# Exploring a nanobody interface with a Mur ligase domain

The target is a Mur ligase C-terminal domain-containing protein from Alphaproteobacteria.

Target sequence: MKNSLAVLACLSALGVDIMRSLPALARVSAPAGRGARTLFDTPDGPILLIDESYNANPASVRAALAAMATTPREAYPRRVAVLGDMLELGQAAADLHRGLKDAIDAAGVDLVLACGPQMRLLFDGLTPGQRGAWAETSLALVEALIDTVRPGDVVMIKGSLGTNMAPLLAALMARFRPARSGG

Starting nanobody, numbered sequentially along the chain: QVQLVESGGGLVQAGGSLRLSCAASRRTDSLYGMAWFRQAPGKEREFVAKITWRSDRTTYGDSVKGRFTISRDKGKNTVYLQMDSLKPEDTAVYYCAAQEGGYVTVSEEDFDYWGQGTQVTVSS

Predicted structure:
């Protein structure tokens, strides 16, 4: 509940229509972050959201990147990874975050958005073309995410539960409205 | 490799206005944002204003908020700093900066390209 109110306040500050956001916020609060796919049908083409935000560790992030890489380039030419800090990694945290670059490259990720001090270490090591945006928190990343995502994108969102990626999911749901799928 | 060239600096009386320009040497559509910093004598360089390139979102340092306006001309690859109600404390070298990486913070280490600076002197 408190996280949902903070997201609504942030979305309002960014000029997002709160009434359009209410259904998306309800969906974001559900524990669906284990690969759920949402199609946004825009006038200029589709956007695919892959919600992997339930939790994160090095193995699960690498698996999620590999899974995103199975999306066809013909339908989704640009691969966007949105990554929050992996928590509770102890002394190896810095190296484990930096090491994700290999998986990002192998998955053909075109652009990375990231939040958290550990993901800063990964972000700093990316090529200029891969660097989308980095912010201290997921909430601070919201504006950059909305400004970056465009038709033709497949967007995968993943981070530890404590990093709270929910504001990013809510912002996409509010901005692009999921397609009406009949099921 | 973006070259940034500032212009518009000079001497102005307190309460006056100046407009700084910063021209980029090539298309800037791959940049995340452009900013102005300044450095007064004996002080550390400080953030003045930033504009994101795709969305025109602006951020201002507290000491200039309400008096300075950052803007840009998409067709000329140019960013502007309109400085109104100038004070002697605004006297500094003003630097244009640009970033390819989208660091949301306003720390100078997050900017990849820098101009040579232009002097602004505000007399009392």
């Amino acid at each position: 509940m408190k996280n949902s109110l903070a997201v609504l306040a942030c979305l309002s500050a960014l000029g997002v229509d709160i009434m359009r956001s209410l259904p998306a916020l309800a969906r974001v609060s559900a524990p669906a972050g284990r690969g759920a796919r949402t199609l946004f049908d825009t006038p200029d083409g589709p956007i695919l959201l892959i919600d992997e935000s339930y939790n994160a560790n090095p193995a699960s992030v690498r698996a999620a990147l590999a899974a995103m890489a199975t999306t066809p380039r013909e339908a989704y030419p640009r691969r966007v990874a949105v990554l929050g800090d992996m928590l509770e990694l102890g002394q190896a945290a810095a190296d484990l975050h930096r090491g994700l670059k290999d998986a990002i490259d192998a998955a053909g990720v075109d652009l990375v958005l990231a939040c958290g001090p550990q993901m800063r270490l990964l972000f700093d090591g990316l090529t200029p073309g891969q660097r989308g945006a980095w912010a201290e928190t997921s909430l601070a990343l919201v504006e950059a995410l909305i400004d970056t995502v465009r038709p033709g994108d497949v967007v995968m969102i993943k981070g530890s539960l404590g990093t709270n990626m929910a504001p990013l999911l809510a912002a996409l749901m509010a901005r692009f409205r999921p397609a009406r799928s009949g099921g | 490799q973006v070259q940034l060239v500032e212009s518009g600096g000079g001497l102005v009386q307190a309460g006056g206005s100046l407009r700084l320009s910063c021209a980029a040497s090539r298309r800037t559509d791959s940049l995340y944002g452009m900013a102005w910093f300044r450095q007064a004598p004996g002080k550390e360089r400080e953030f003045v204003a930033k504009i994101t390139w795709r969305s025109d979102r602006t951020t201002y340092g507290d000491s200039v908020k309400g008096r300075f306006t950052i803007s840009r001309d998409k067709g000329k690859n140019t960013v502007y700093l309109q400085m109104d109600s100038l004070k002697p404390e605004d006297t500094a070298v003003y630097y244009c900066a640009a970033q390819e990486g989208g660091y949301v913070t306003v720390s100078e280490e997050d900017f990849d390209y820098w101009g040579q600076g232009t002097q602004v002197t505000v007399s009392s």

All structures and effects described here come from computer prediction, not from measurement.

## S55G/E100V/T105E

Is predicted binding better after S55G/E100V/T105E, or not? Better, yes, so this variant becomes the parent.

In CDR3, T105 only grazes the target's W134, whereas E105 rests against target A135 and E136 and hydrogen-bonds to the E136 backbone, despite their like charges. V100 brushes target P128. In CDR2, G55 gives up a hydrogen bond to target D147, while the unchanged R54 gains contacts with target G132 and T148. The added contacts may outweigh the loss, but no substitution can be credited alone.

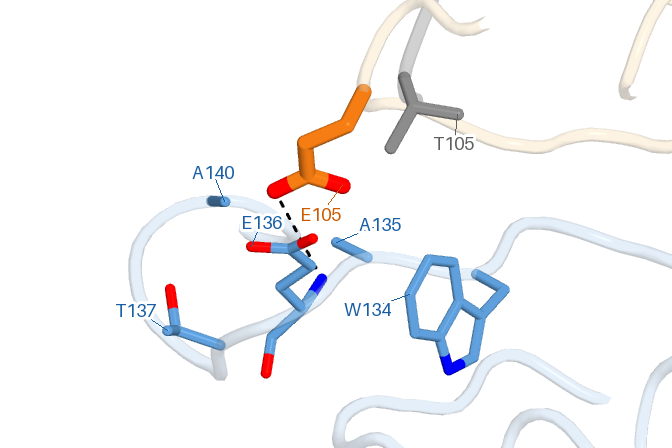
T105E near target W134, A135 and E136, with the old side chain gray, the new one orange and target residues blue. The close-ups each come from a single predicted structure, whose polar contacts are dashed; some don't hold up in repeat predictions, and the text doesn't count them.

## R54K/Y103F/D110L

If the binder carried R54K/Y103F/D110L, would its predicted binding get stronger? No, it would weaken sharply, and the model cannot place it reliably.

The parent's Y103, in CDR3, lies against target R120, F123 and W134 and hydrogen-bonds to D124. Phenylalanine keeps the ring but lacks the hydroxyl. Leucine cannot reproduce D110's salt bridge to target R120, and lysine offers fewer hydrogen-bond donors than R54. Any of these losses could matter.

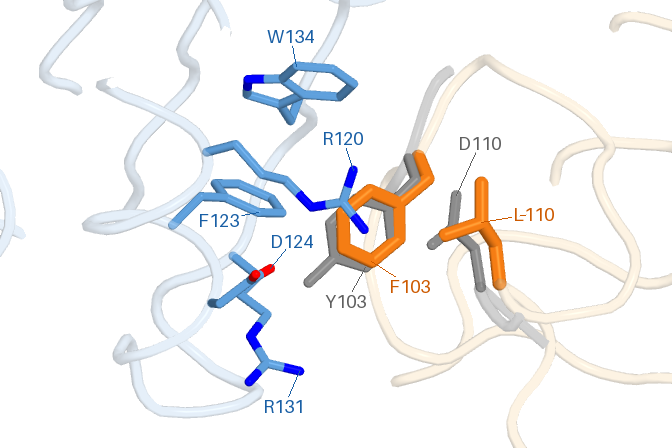
Y103F and D110L beside target R120, F123, D124 and W134.

## R57I/E105K/D110F

Is the R57I/E105K/D110F variant predicted to bind worse than the parent? Yes, far worse, with no dependable binding geometry.

The binder loses the charges behind R57's salt bridges to target E143 and D147, and D110's to target R120. Lysine at 105 might seem a good partner for target E136, but it does not rescue this combination.

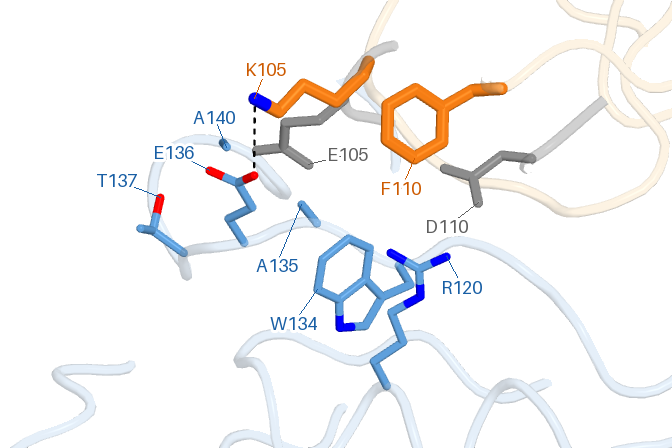
E105K and D110F with target R120, A135 and E136.

## G102E/D112E

Does G102E/D112E improve predicted binding, or not? It does, by a large margin, and both substitutions enter the parent.

G102 already pairs backbone to backbone with W134, on a target strand. E102 keeps that bond, adds another to target G132 and leans on A133, while the binder's V100 now reaches target R131. Neither aspartate nor glutamate at 112 holds a steady contact. R54 loses its hydrogen bonds and R57 its bridge to target E143. Longer strand pairing plausibly repays those costs, though an indirect effect of E112 is possible.

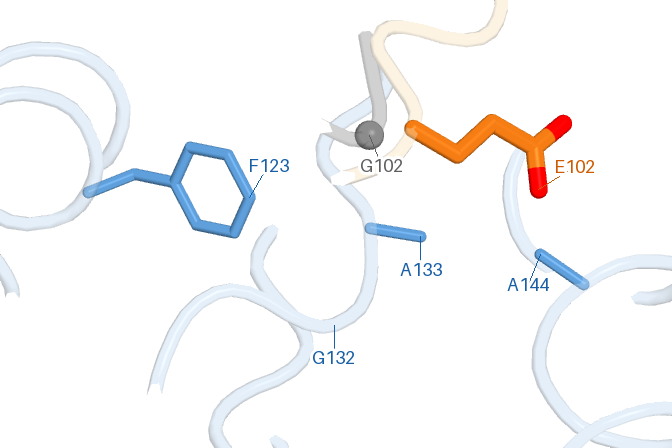
G102E next to target F123, G132, A133 and A144.

## R57G/E102G/Y103E

Would R57G/E102G/Y103E strengthen the modelled binding? No, it would become much weaker, and the binder's placement is uncertain.

Glycine removes R57's remaining salt bridge to target D147, and position 102 reverts to its starting residue. Glutamate at 103 swaps an aromatic ring for a negative charge, probably a poor match for target F123 and the acidic D124.

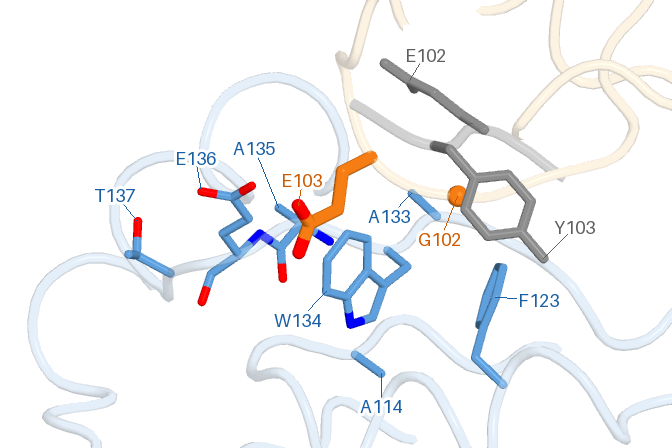
Y103E and E102G laid onto the earlier design's pose, near target F123, A133 and W134.

## W53S

Is the W53S variant expected to bind worse than the parent? No, it is better, and S53 is carried forward.

Neither tryptophan nor serine at this CDR2 position touches the target steadily, so contacts do not explain the gain. A smaller side chain might let the loop settle more easily.

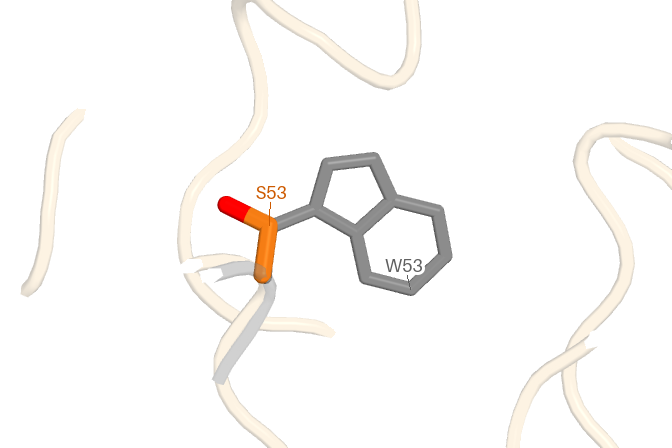
W53S, with no target residue close enough to be drawn.

## E102Q/E105I

Is predicted binding better after E102Q/E105I, or not? It is far worse, and no reliable complex emerges.

Glutamine resembles E102 in shape but is neutral, while isoleucine puts a branched, nonpolar group beside target A135 and E136. Both remove a negative charge from CDR3. E102's hydrogen bonds use its backbone, so the parent's contacts do not show why its charge should matter.

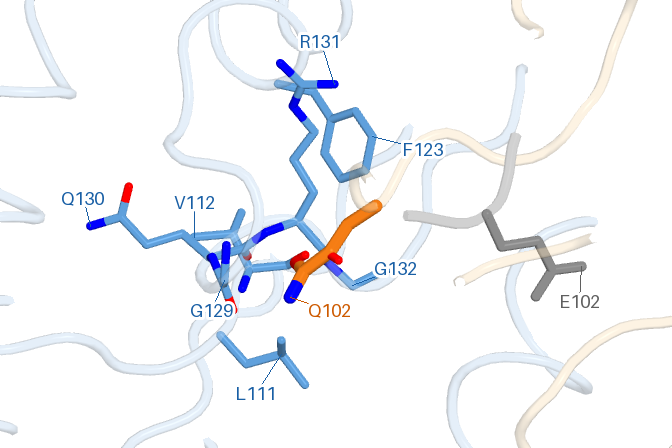
E102Q laid onto the earlier design's pose, near target F123, R131 and G132.

## R57M/E102M/Y103D

With R57M/E102M/Y103D, would the binder be predicted to hold more tightly? No, much more loosely, with its position left unresolved.

Methionine is long and flexible like R57 and E102, but cannot form a salt bridge with target D147. Aspartate at 103 is too small to replace the ring against target F123 and W134.

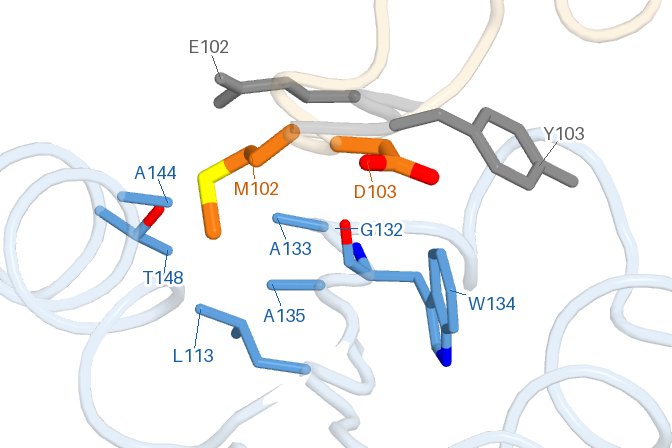
E102M and Y103D laid onto the earlier design's pose, near target G132, A133 and W134.

## V104G/E105L

Is V104G/E105L worse than the parent in predicted binding? Yes, by a wide margin, and the model finds no convincing fit.

The binder's V104 pairs its backbone with target W134 and nestles against W134 and A135. Glycine removes that side chain and may loosen the pairing, while leucine lacks the hydrogen-bonding side chain of E105.

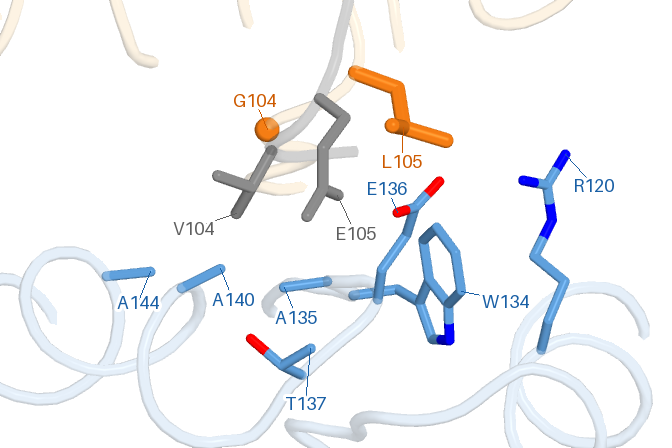
E105L and V104G laid onto the earlier design's pose, near target W134, A135 and E136.

## R54E/E102S/Y103N

Does R54E/E102S/Y103N make computed binding better, or not? It makes it much worse, with no trustworthy placement.

The parent's R54 sits near the target's R78, so reversing its charge looks helpful. Any benefit may be swamped by shrinking E102 and removing Y103's ring from its site against target R120, F123 and W134.

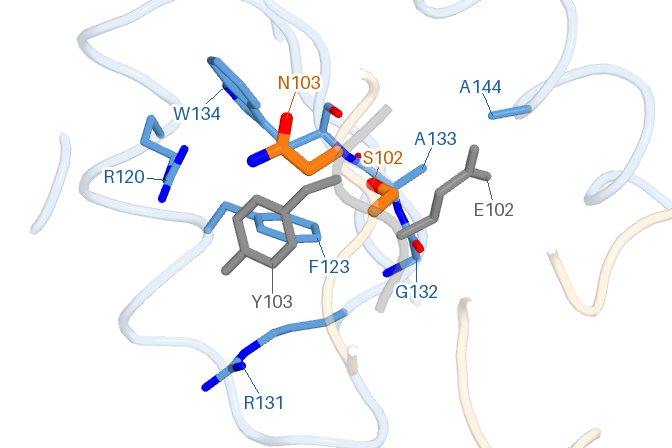
E102S and Y103N laid onto the earlier design's pose, near target F123, A133 and W134.

## Y32W/R54Y/E105F

If the binder carried Y32W/R54Y/E105F, would its predicted binding get stronger? No, it would drop steeply.

Y54 gains contact with target A133, A144 and D147, and new salt bridges appear elsewhere. However, F105 lies against target E136 and A140 without the hydrogen bond to the E136 backbone. W32, in CDR1, loses the tyrosine's light contacts, and V100 no longer rests on target R131. The added aromatic contact apparently fails to compensate.

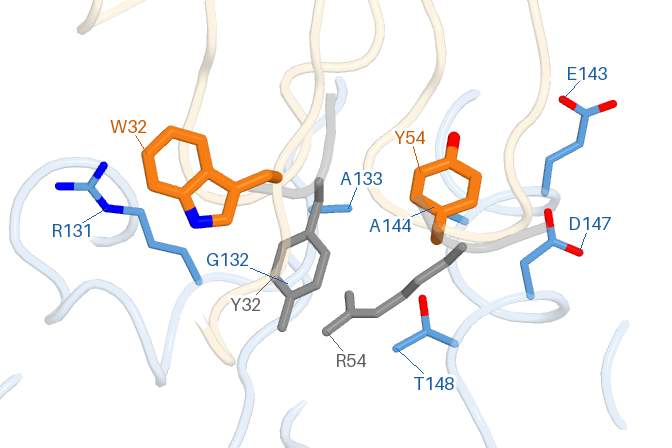
R54Y and Y32W with target R131, A133, A144 and D147.

## V100E/E102G/E105G

Is the V100E/E102G/E105G variant modelled as binding worse than the parent? Yes, much worse.

E100 still meets target P128 but loses R131. G102 keeps only its backbone bond to target W134, and G105 has no lasting contact. Salt bridges form from R57 to target E143 and from E112 to target R131, yet they seem a poor substitute for close contact along the strand.

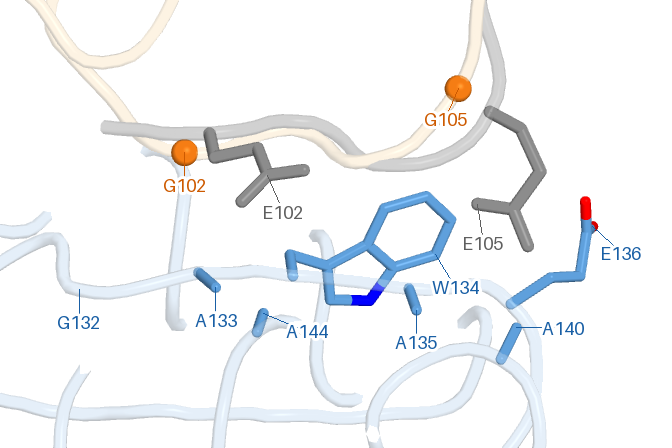
E102G and E105G along target G132, A133, W134, A135 and E136.

## Y32N/G55R/R57N

Is predicted binding better after Y32N/G55R/R57N, or not? It is far worse.

R55 takes over the salt bridge to target D147, and N57 hydrogen-bonds to the same residue. But R57's contact with target E143 and A144 is gone, and N32 only skims target R131. This suggests that bridging D147 is not enough by itself.

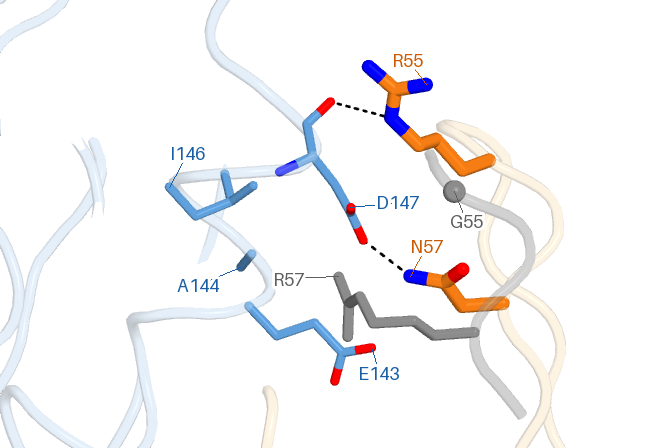
R57N and G55R beside target E143, A144 and D147.

## G55S/E102A

Would G55S/E102A strengthen the expected binding? No, it would weaken greatly, leaving the complex poorly defined.

Serine restores the starting residue near target D147, and alanine trims the binder's side chain beside target A133. Alanine can still make backbone bonds, so the glutamate may help position the loop, although S55 could share the blame.

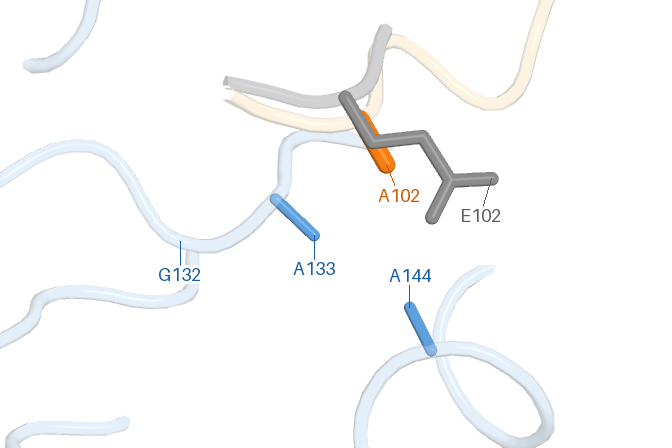
E102A near target G132, A133 and A144.

## G101N/Y103M/D110L

Is G101N/Y103M/D110L predicted to bind worse than the parent? Yes, far worse, and its orientation on the target is unclear.

Asparagine adds bulk where G101 passes close to target R131 and G132. Methionine lacks Y103's ring and hydroxyl, and leucine again removes the salt bridge to target R120.

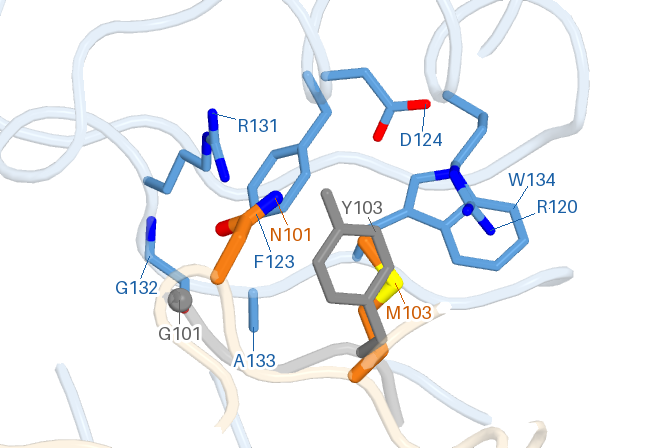
Y103M and G101N laid onto the earlier design's pose, near target F123, D124, R131 and G132.

## The final design

The best design carries W53S/S55G/E100V/G102E/T105E/D112E. It is predicted to bind far better than the start, with a confidently modelled interface.

Final sequence: QVQLVESGGGLVQAGGSLRLSCAASRRTDSLYGMAWFRQAPGKEREFVAKITSRGDRTTYGDSVKGRFTISRDKGKNTVYLQMDSLKPEDTAVYYCAAQVGEYVEVSEEDFEYWGQGTQVTVSS

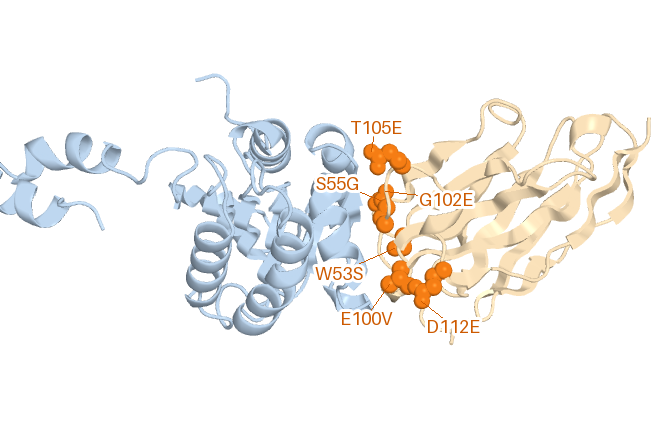
The final complex, with the target pale blue, the binder pale orange and side chains that differ from the start as orange spheres.

## What this target wants

The predictions favor a CDR3 that runs along the target from G132 to E136, paired through the backbones of binder E102 and V104. They favor glutamate at 102 and 105, valine at 100 and 104, and tyrosine at 103, where a ring meets target R120, F123 and W134 and a hydroxyl can reach D124. On the flanks, they favor an acidic residue at 110 facing target R120 and arginine at 57 facing target D147, with small residues at 53 and 55.

They disfavor combinations that remove the Y103 ring, strip side chains from positions 102 to 105, or discard the flanking salt bridges, and added aromatic bulk brings no evident reward. Only W53S is tested alone, so the other preferences are inferred from substitutions made together.